# Antibody Fv variants against a gammaproteobacterial periplasmic protein

The target was a periplasmic protein from Gammaproteobacteria.

Target sequence: MKKLIAIIALLGFVSFAQANDSFVVNAKFYDDKNLIGSPTLVVNSNEEASVSVDNSYSFALTVTPIDDSTVSLATDLKLGGKHMAPSLVVELGKEASINLDGKELSVLVSKSIS

Starting Fv (each chain numbered sequentially; H: marks heavy, L: light, and target residues have no prefix): VH: QVQLVQSGAEVKKPGSSVKVSCKASGGTLYDSFVSWVRQAPGQGLEYLGYIVVKSDDTNYNEKFKGRVTITADKSTSTAYMELSSLRSEDTAVYYCARRRLRTRGRPGNEEVWGQGTMVTVSS VL: DVVMTQSPLSLPVTLGQPASISCRSSQSLMISDGDTRLNWFQQRPGQSPRRLIYKVSNRDSGVPDRFSGSGSGTDFTLKISRVEAEDVGVYYCMQGTGLPFTFGQGTKLEIK

In silico complex, binder last:
Amino acid sequence: MKKLIAIIALLGFVSFAQANDSFVVNAKFYDDKNLIGSPTLVVNSNEEASVSVDNSYSFALTVTPIDDSTVSLATDLKLGGKHMAPSLVVELGKEASINLDGKELSVLVSKSIS
Amino acid sequence: QVQLVQSGAEVKKPGSSVKVSCKASGGTLYDSFVSWVRQAPGQGLEYLGYIVVKSDDTNYNEKFKGRVTITADKSTSTAYMELSSLRSEDTAVYYCARRRLRTRGRPGNEEVWGQGTMVTVSS
Amino acid sequence: DVVMTQSPLSLPVTLGQPASISCRSSQSLMISDGDTRLNWFQQRPGQSPRRLIYKVSNRDSGVPDRFSGSGSGTDFTLKISRVEAEDVGVYYCMQGTGLPFTFGQGTKLEIK
């Protein structure tokens, strides 16, 4: 029985300088088209967040805003004994994916102000 | 309409550094995404990195890890690319390119390029 | 790195005839409909590159409507419906999703 544990980093909020924006990241990890994990992370801009599941995966990411619609993602995924660390430019609210040798990382990033 | 004017051609010795400037006129660079691209003689285009000017956030092509630095001076509307530890294979025309940061879902984003700066690395 | 492969590398075309340039990415960089950051550039002889198309199919301001882009997944195409003398130059595709951004090797368009 595998448990998915989402780790939420609690950080202070500063509402007037865009440097403190928060994002909701829905990630999915596939191995040969089989869904392995689907964590949701809440992250502050430019601060790394991570989640791991013993004997399954570890995932870390940093979200850096580019503009009101676009962010840069730096990711680190260990899945099934393989390691991939793609960096992507993605649009908020639009799912993006990358597939390398049957290992797929899919992400959906939304802006979050809670 | 923003125009980009780059600094003049440079001849450099191996092991030295070069800093190319890219000055915006007819507008501000503050709301800009500025990329640097190079083209060796007779070759295609190669991406070096970018800067988001208002935030100073950068990203560099790992091929140039530790050798490239991209900065901007908001007060002079000038972006800079510095390449250190120069080698003969760094001989190329260096271009800056700018697009406006998207705000409020503005459709289309104009992209303008500087005229290029020839950097020759020779002993 | 995502490798962008263009075909053909040399494209002689008769004035007034159509031209088609293919671009293929080494990795599937899928984004929601019409938002794949696949761009096309034109570099006329002795000039800086100029972006023609962004996000697969959107023409930049001032680009003639004889230029069109299409494609999805890993396969993308630039078409010129009727080649004019001013279209001579090298055409590059570029992907703007995976970092570092990468260009195809270029397609030299010539009038025969």

Every structure and effect described here came from a computational prediction of the interface, and none was measured.

## CDR-L2 and CDR-H3

The first design, L:K55Y in CDR-L2, was predicted to be harmless but no improvement, so the starting Fv remained the current lead. The lysine had formed a salt bridge with target E91, and the tyrosine hydrogen-bonded to the same residue. Nearby, L:D33 gained packing against K94 while L:R37 lost its packing on V89. These exchanges may have roughly cancelled.

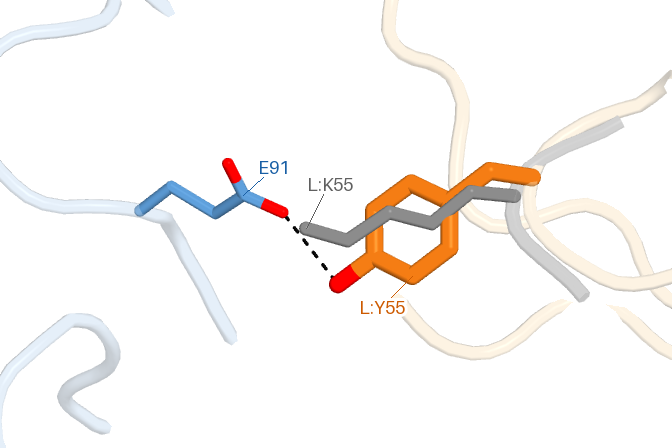
L:K55Y beside target E91, with the old side chain in gray, the new one in orange and the target in blue. Dashes in these pictures mark polar contacts in a single prediction; the text counts only contacts that most of the models share.

In CDR-H3, H:T103S left predicted binding about where it was and was not kept. Threonine and serine both only grazed target D68, so the missing methyl group probably had little to do there. A hydrogen bond from L:S32 to the E95 backbone also disappeared, at no evident cost.

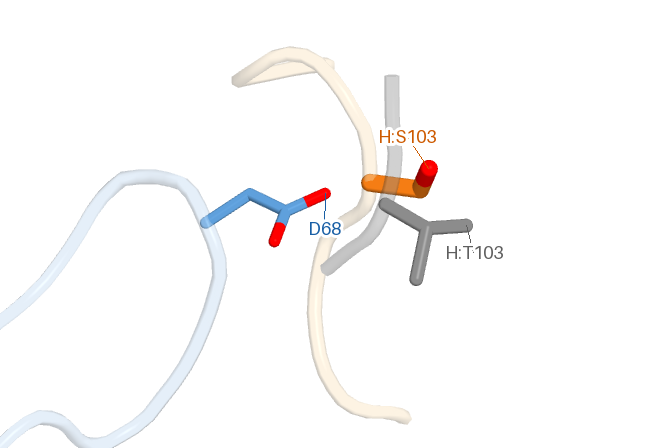
H:T103S next to target D68.

H:L101R, in the same loop, was predicted to be very harmful and was dropped. The leucine had packed against I66 and D67 at the end of a target strand. The arginine design could not be placed reliably on the target, leaving no new contacts to read. Although D67 and D68 offered negative charge, a long, charged side chain may have been a poor substitute for compact nonpolar packing.

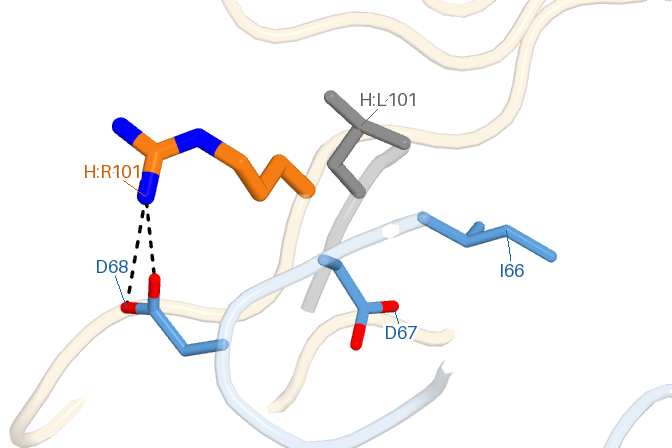
H:L101R with target I66, D67 and D68.

## The light chain along the target strands

The CDR-L1 mutation L:I31H made no real difference to predicted binding, and the current lead stood. Isoleucine had made glancing contact with target K94, E95 and A96, whereas histidine brushed only E95. Neither was closely engaged, which may explain why a polar ring was tolerated.

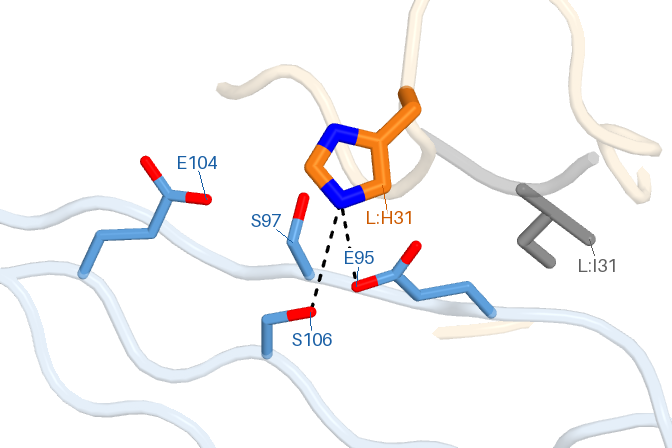
L:I31H, with the old binder laid onto the new pose, near target E95, S97, E104 and S106.

L:G96L in CDR-L3 was also predicted to be harmless, without earning a place in the current lead. Like the glycine, the leucine only skimmed target V89, and L:R37 lost its packing on that valine. The added hydrophobic bulk apparently found little target surface to cover.

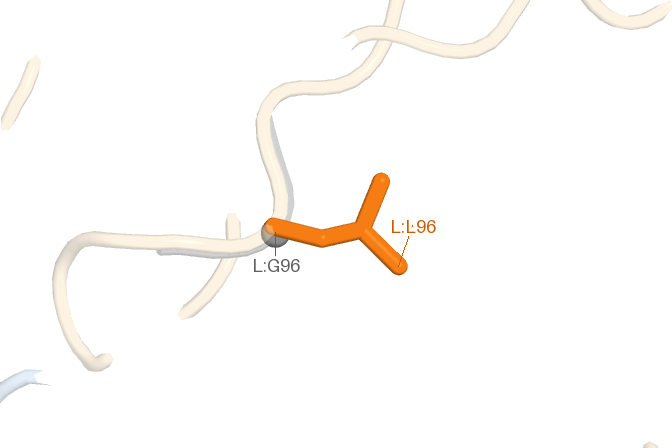
L:G96L, with no target residue close enough to be drawn.

## The heavy chain along target T64 to I66

With H:D57S in CDR-H2, predicted binding was essentially unchanged, and the aspartate stayed. It had rested against target T64, while the shorter serine hardly reached T64 and P65. The salt bridge from H:R99 to D67 and the packing of L:D35 on K94 were lost too, suggesting that neither was essential.

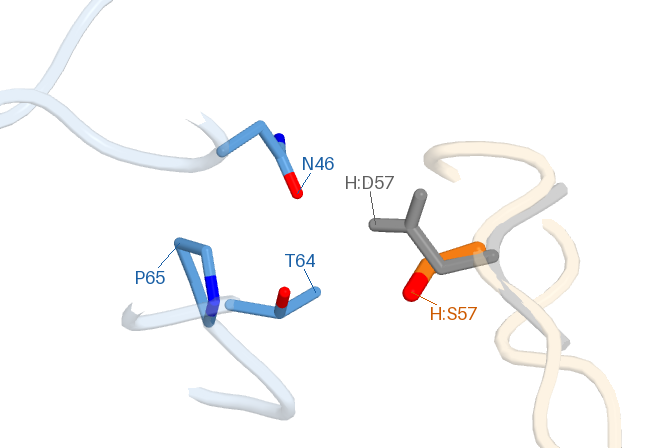
H:D57S near target N46, T64 and P65.

H:F33L in CDR-H1 was predicted to boost binding, and this design became the current lead. The phenylalanine had packed on target I66, which the leucine scarcely touched, so the direct contact did not explain the gain. Contacts also changed in CDR-H3, where H:R104 gained a backbone hydrogen bond to D68 and H:R99 lost its salt bridge to D67. One reading is that removing the ring let CDR-H3 settle more favorably against the target's acidic turn.

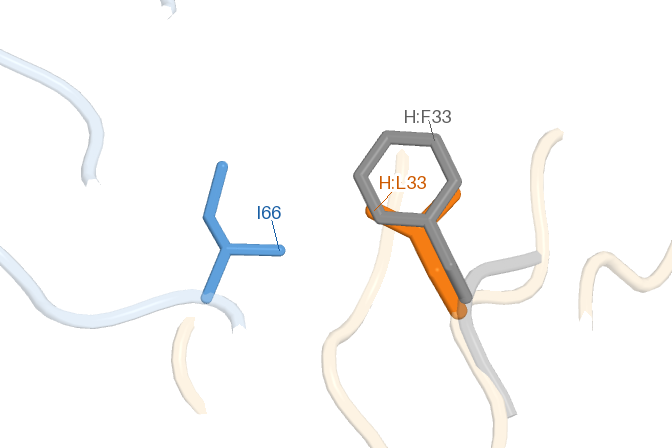
H:F33L beside target I66.

## Around target I98 and D67

On this new background, L:Q27V in CDR-L1 was predicted to be neutral and was not carried forward. The glutamine had lain at the fringe of target I98, while the valine packed against both I98 and L100. A small hydrophobe suits those strand residues chemically, and the contacts did not reveal why it brought no benefit.

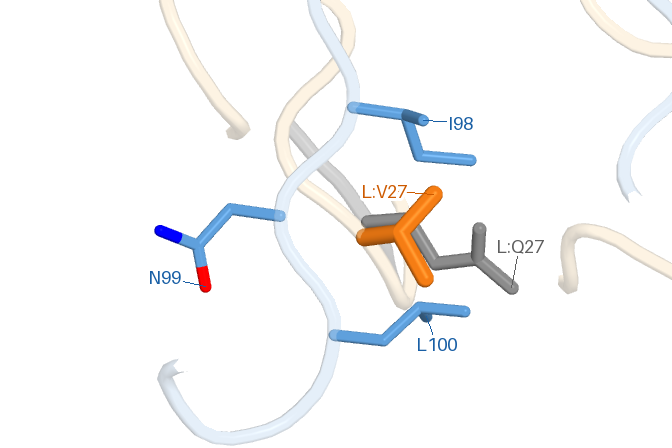
L:Q27V with target I98, N99 and L100.

H:L101H in CDR-H3 was predicted to diminish binding, so the leucine was retained. Histidine still packed on target D67 but no longer on I66. The backbone hydrogen bond from H:R104 to D68 vanished and the H:R99 salt bridge to D67 returned, reversing the changes that had accompanied H:F33L. As with arginine, a more polar side chain seemed to suit this site poorly, perhaps because it altered how the loop sat.

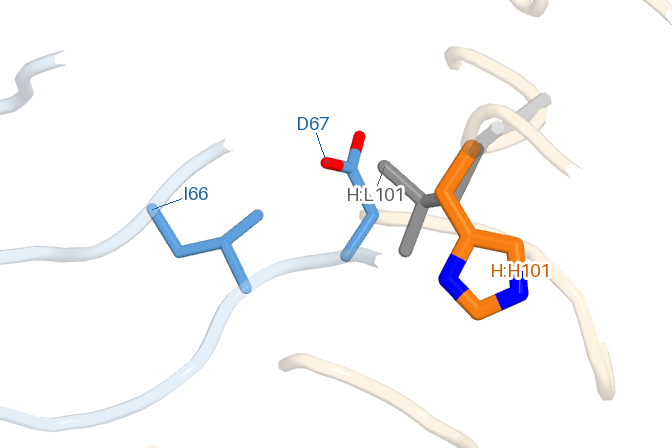
H:L101H against target I66 and D67.

## CDR-L3 and the surrounding loops

The CDR-L3 mutation L:T97G was predicted to be helpful and joined H:F33L in the current lead. Threonine and glycine made the same main-chain hydrogen bond with the backbone of target V89, an interaction that needs no side chain. Glycine may have given the loop some useful freedom, but the contacts themselves offered no explanation.

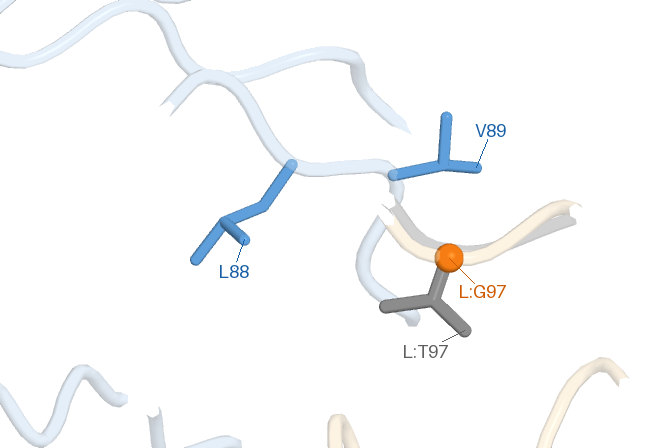
L:T97G alongside target L88 and V89.

One residue along, L:G98F was predicted to boost binding further and was added to the current lead. The glycine had made only marginal contact with target S87. Phenylalanine packed against L88 and I98, nonpolar residues on two of the target's strands. Burying an aromatic ring against that pair was the likeliest source of the gain.

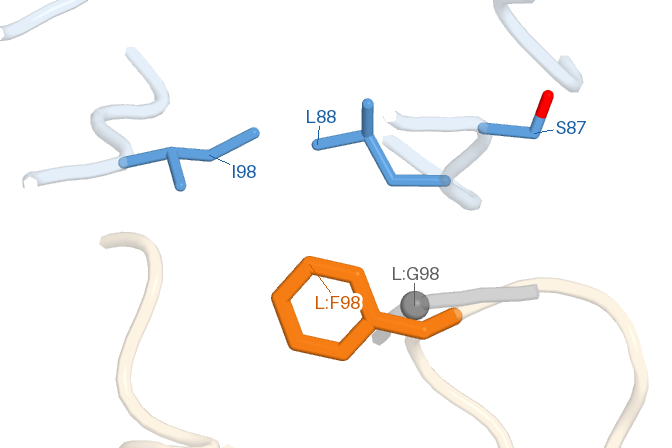
L:G98F with target S87, L88 and I98.

Back in CDR-H3, H:L101I was predicted to be harmless, though it offered no advantage and was set aside. Isoleucine kept the packing on target D67 and lost that on I66, just as histidine had. Losing I66 alone was therefore unlikely to account for the histidine result. Allowing for their different backgrounds, the three substitutions suggested that aliphatic character mattered more here than exact shape.

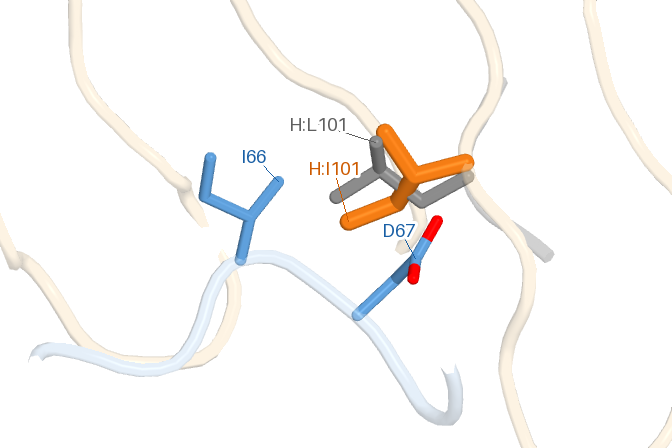
H:L101I beside target I66 and D67.

Predicted binding held steady with L:I31V in CDR-L1, leaving the current lead unchanged. In this background the isoleucine packed on target A96 and made a main-chain hydrogen bond with the S97 backbone. Valine, also β-branched and well suited to strand-like pairing, preserved both. L:L99 lost its packing on V89 without apparent penalty.

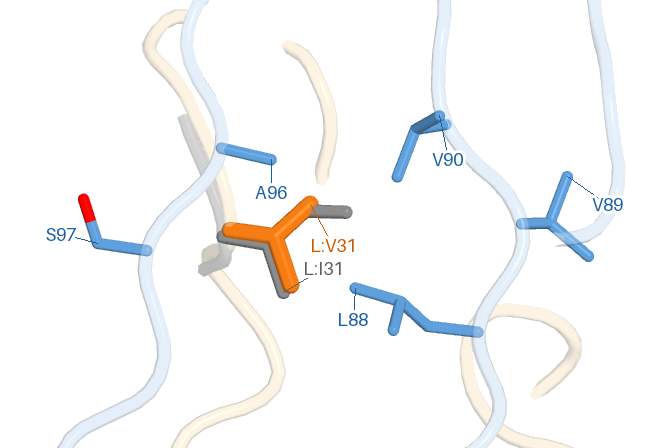
L:I31V near target L88, V89, V90, A96 and S97.

L:G97T, which restored the starting residue in CDR-L3, was predicted to be helpful, and the design became the current lead. The backbone hydrogen bond with target V89 persisted, and L:L99 gained packing on L88. Since the opposite mutation had been favored before L:F98 was present, the preference probably depended on that neighbor. Threonine may have steadied the loop once the ring was seated beside it.

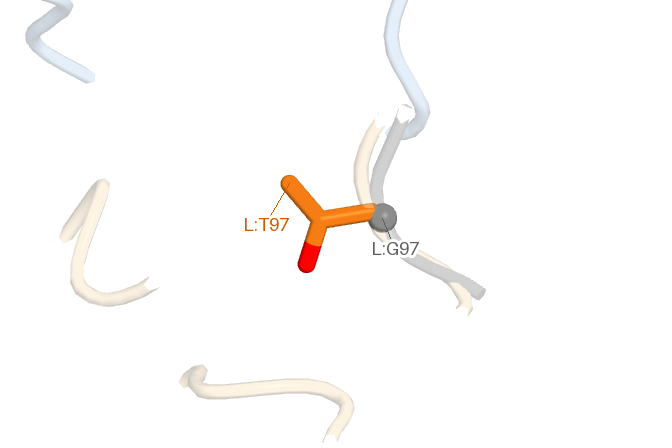
L:G97T, with no target residue near enough to be shown.

## The interface as a whole

The best design overall was H:F33L + L:G98F, with L:T97 back as it began. It was predicted to bind far better than the starting Fv, and its interface was modelled with confidence.

Final sequence: VH: QVQLVQSGAEVKKPGSSVKVSCKASGGTLYDSLVSWVRQAPGQGLEYLGYIVVKSDDTNYNEKFKGRVTITADKSTSTAYMELSSLRSEDTAVYYCARRRLRTRGRPGNEEVWGQGTMVTVSS VL: DVVMTQSPLSLPVTLGQPASISCRSSQSLMISDGDTRLNWFQQRPGQSPRRLIYKVSNRDSGVPDRFSGSGSGTDFTLKISRVEAEDVGVYYCMQGTFLPFTFGQGTKLEIK

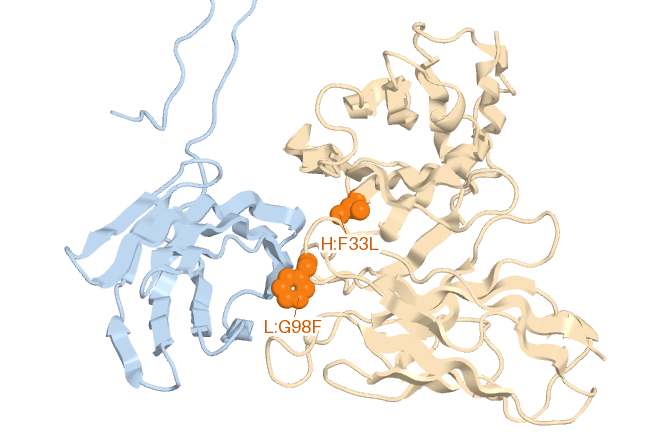
The whole final complex, with the target in pale blue, the binder in pale orange and the side chains from H:F33L + L:G98F as orange spheres.

The predictions favored a light chain that paired with the target's strand backbone and covered the nonpolar side chains alongside. L:T97, L:L99 and L:I31 made main-chain hydrogen bonds with V89, S87 and S97, respectively. The clearest side-chain preference was for phenylalanine over glycine at L:98, reaching L88 and I98, while L:L99 and L:F101 covered L88 and V89. Threonine was preferred at L:97 with that phenylalanine present, and glycine without it. Extra hydrophobicity at L:27 or L:96 brought no predicted gain.

On the heavy chain, the predictions favored leucine or isoleucine at H:101, against D67, and leucine over phenylalanine at H:33. H:V52 covered I66, and H:R104 made a backbone hydrogen bond to D68. Basic side chains met the target's acidic ones, with H:R102 bridging D67 and E91, and L:R37 and L:K55 also pairing with E91. Of those three, only L:K55 was varied, and it tolerated tyrosine. The substitutions to avoid were histidine and especially arginine at H:101, where the predictions favored an aliphatic side chain despite the acidic surroundings.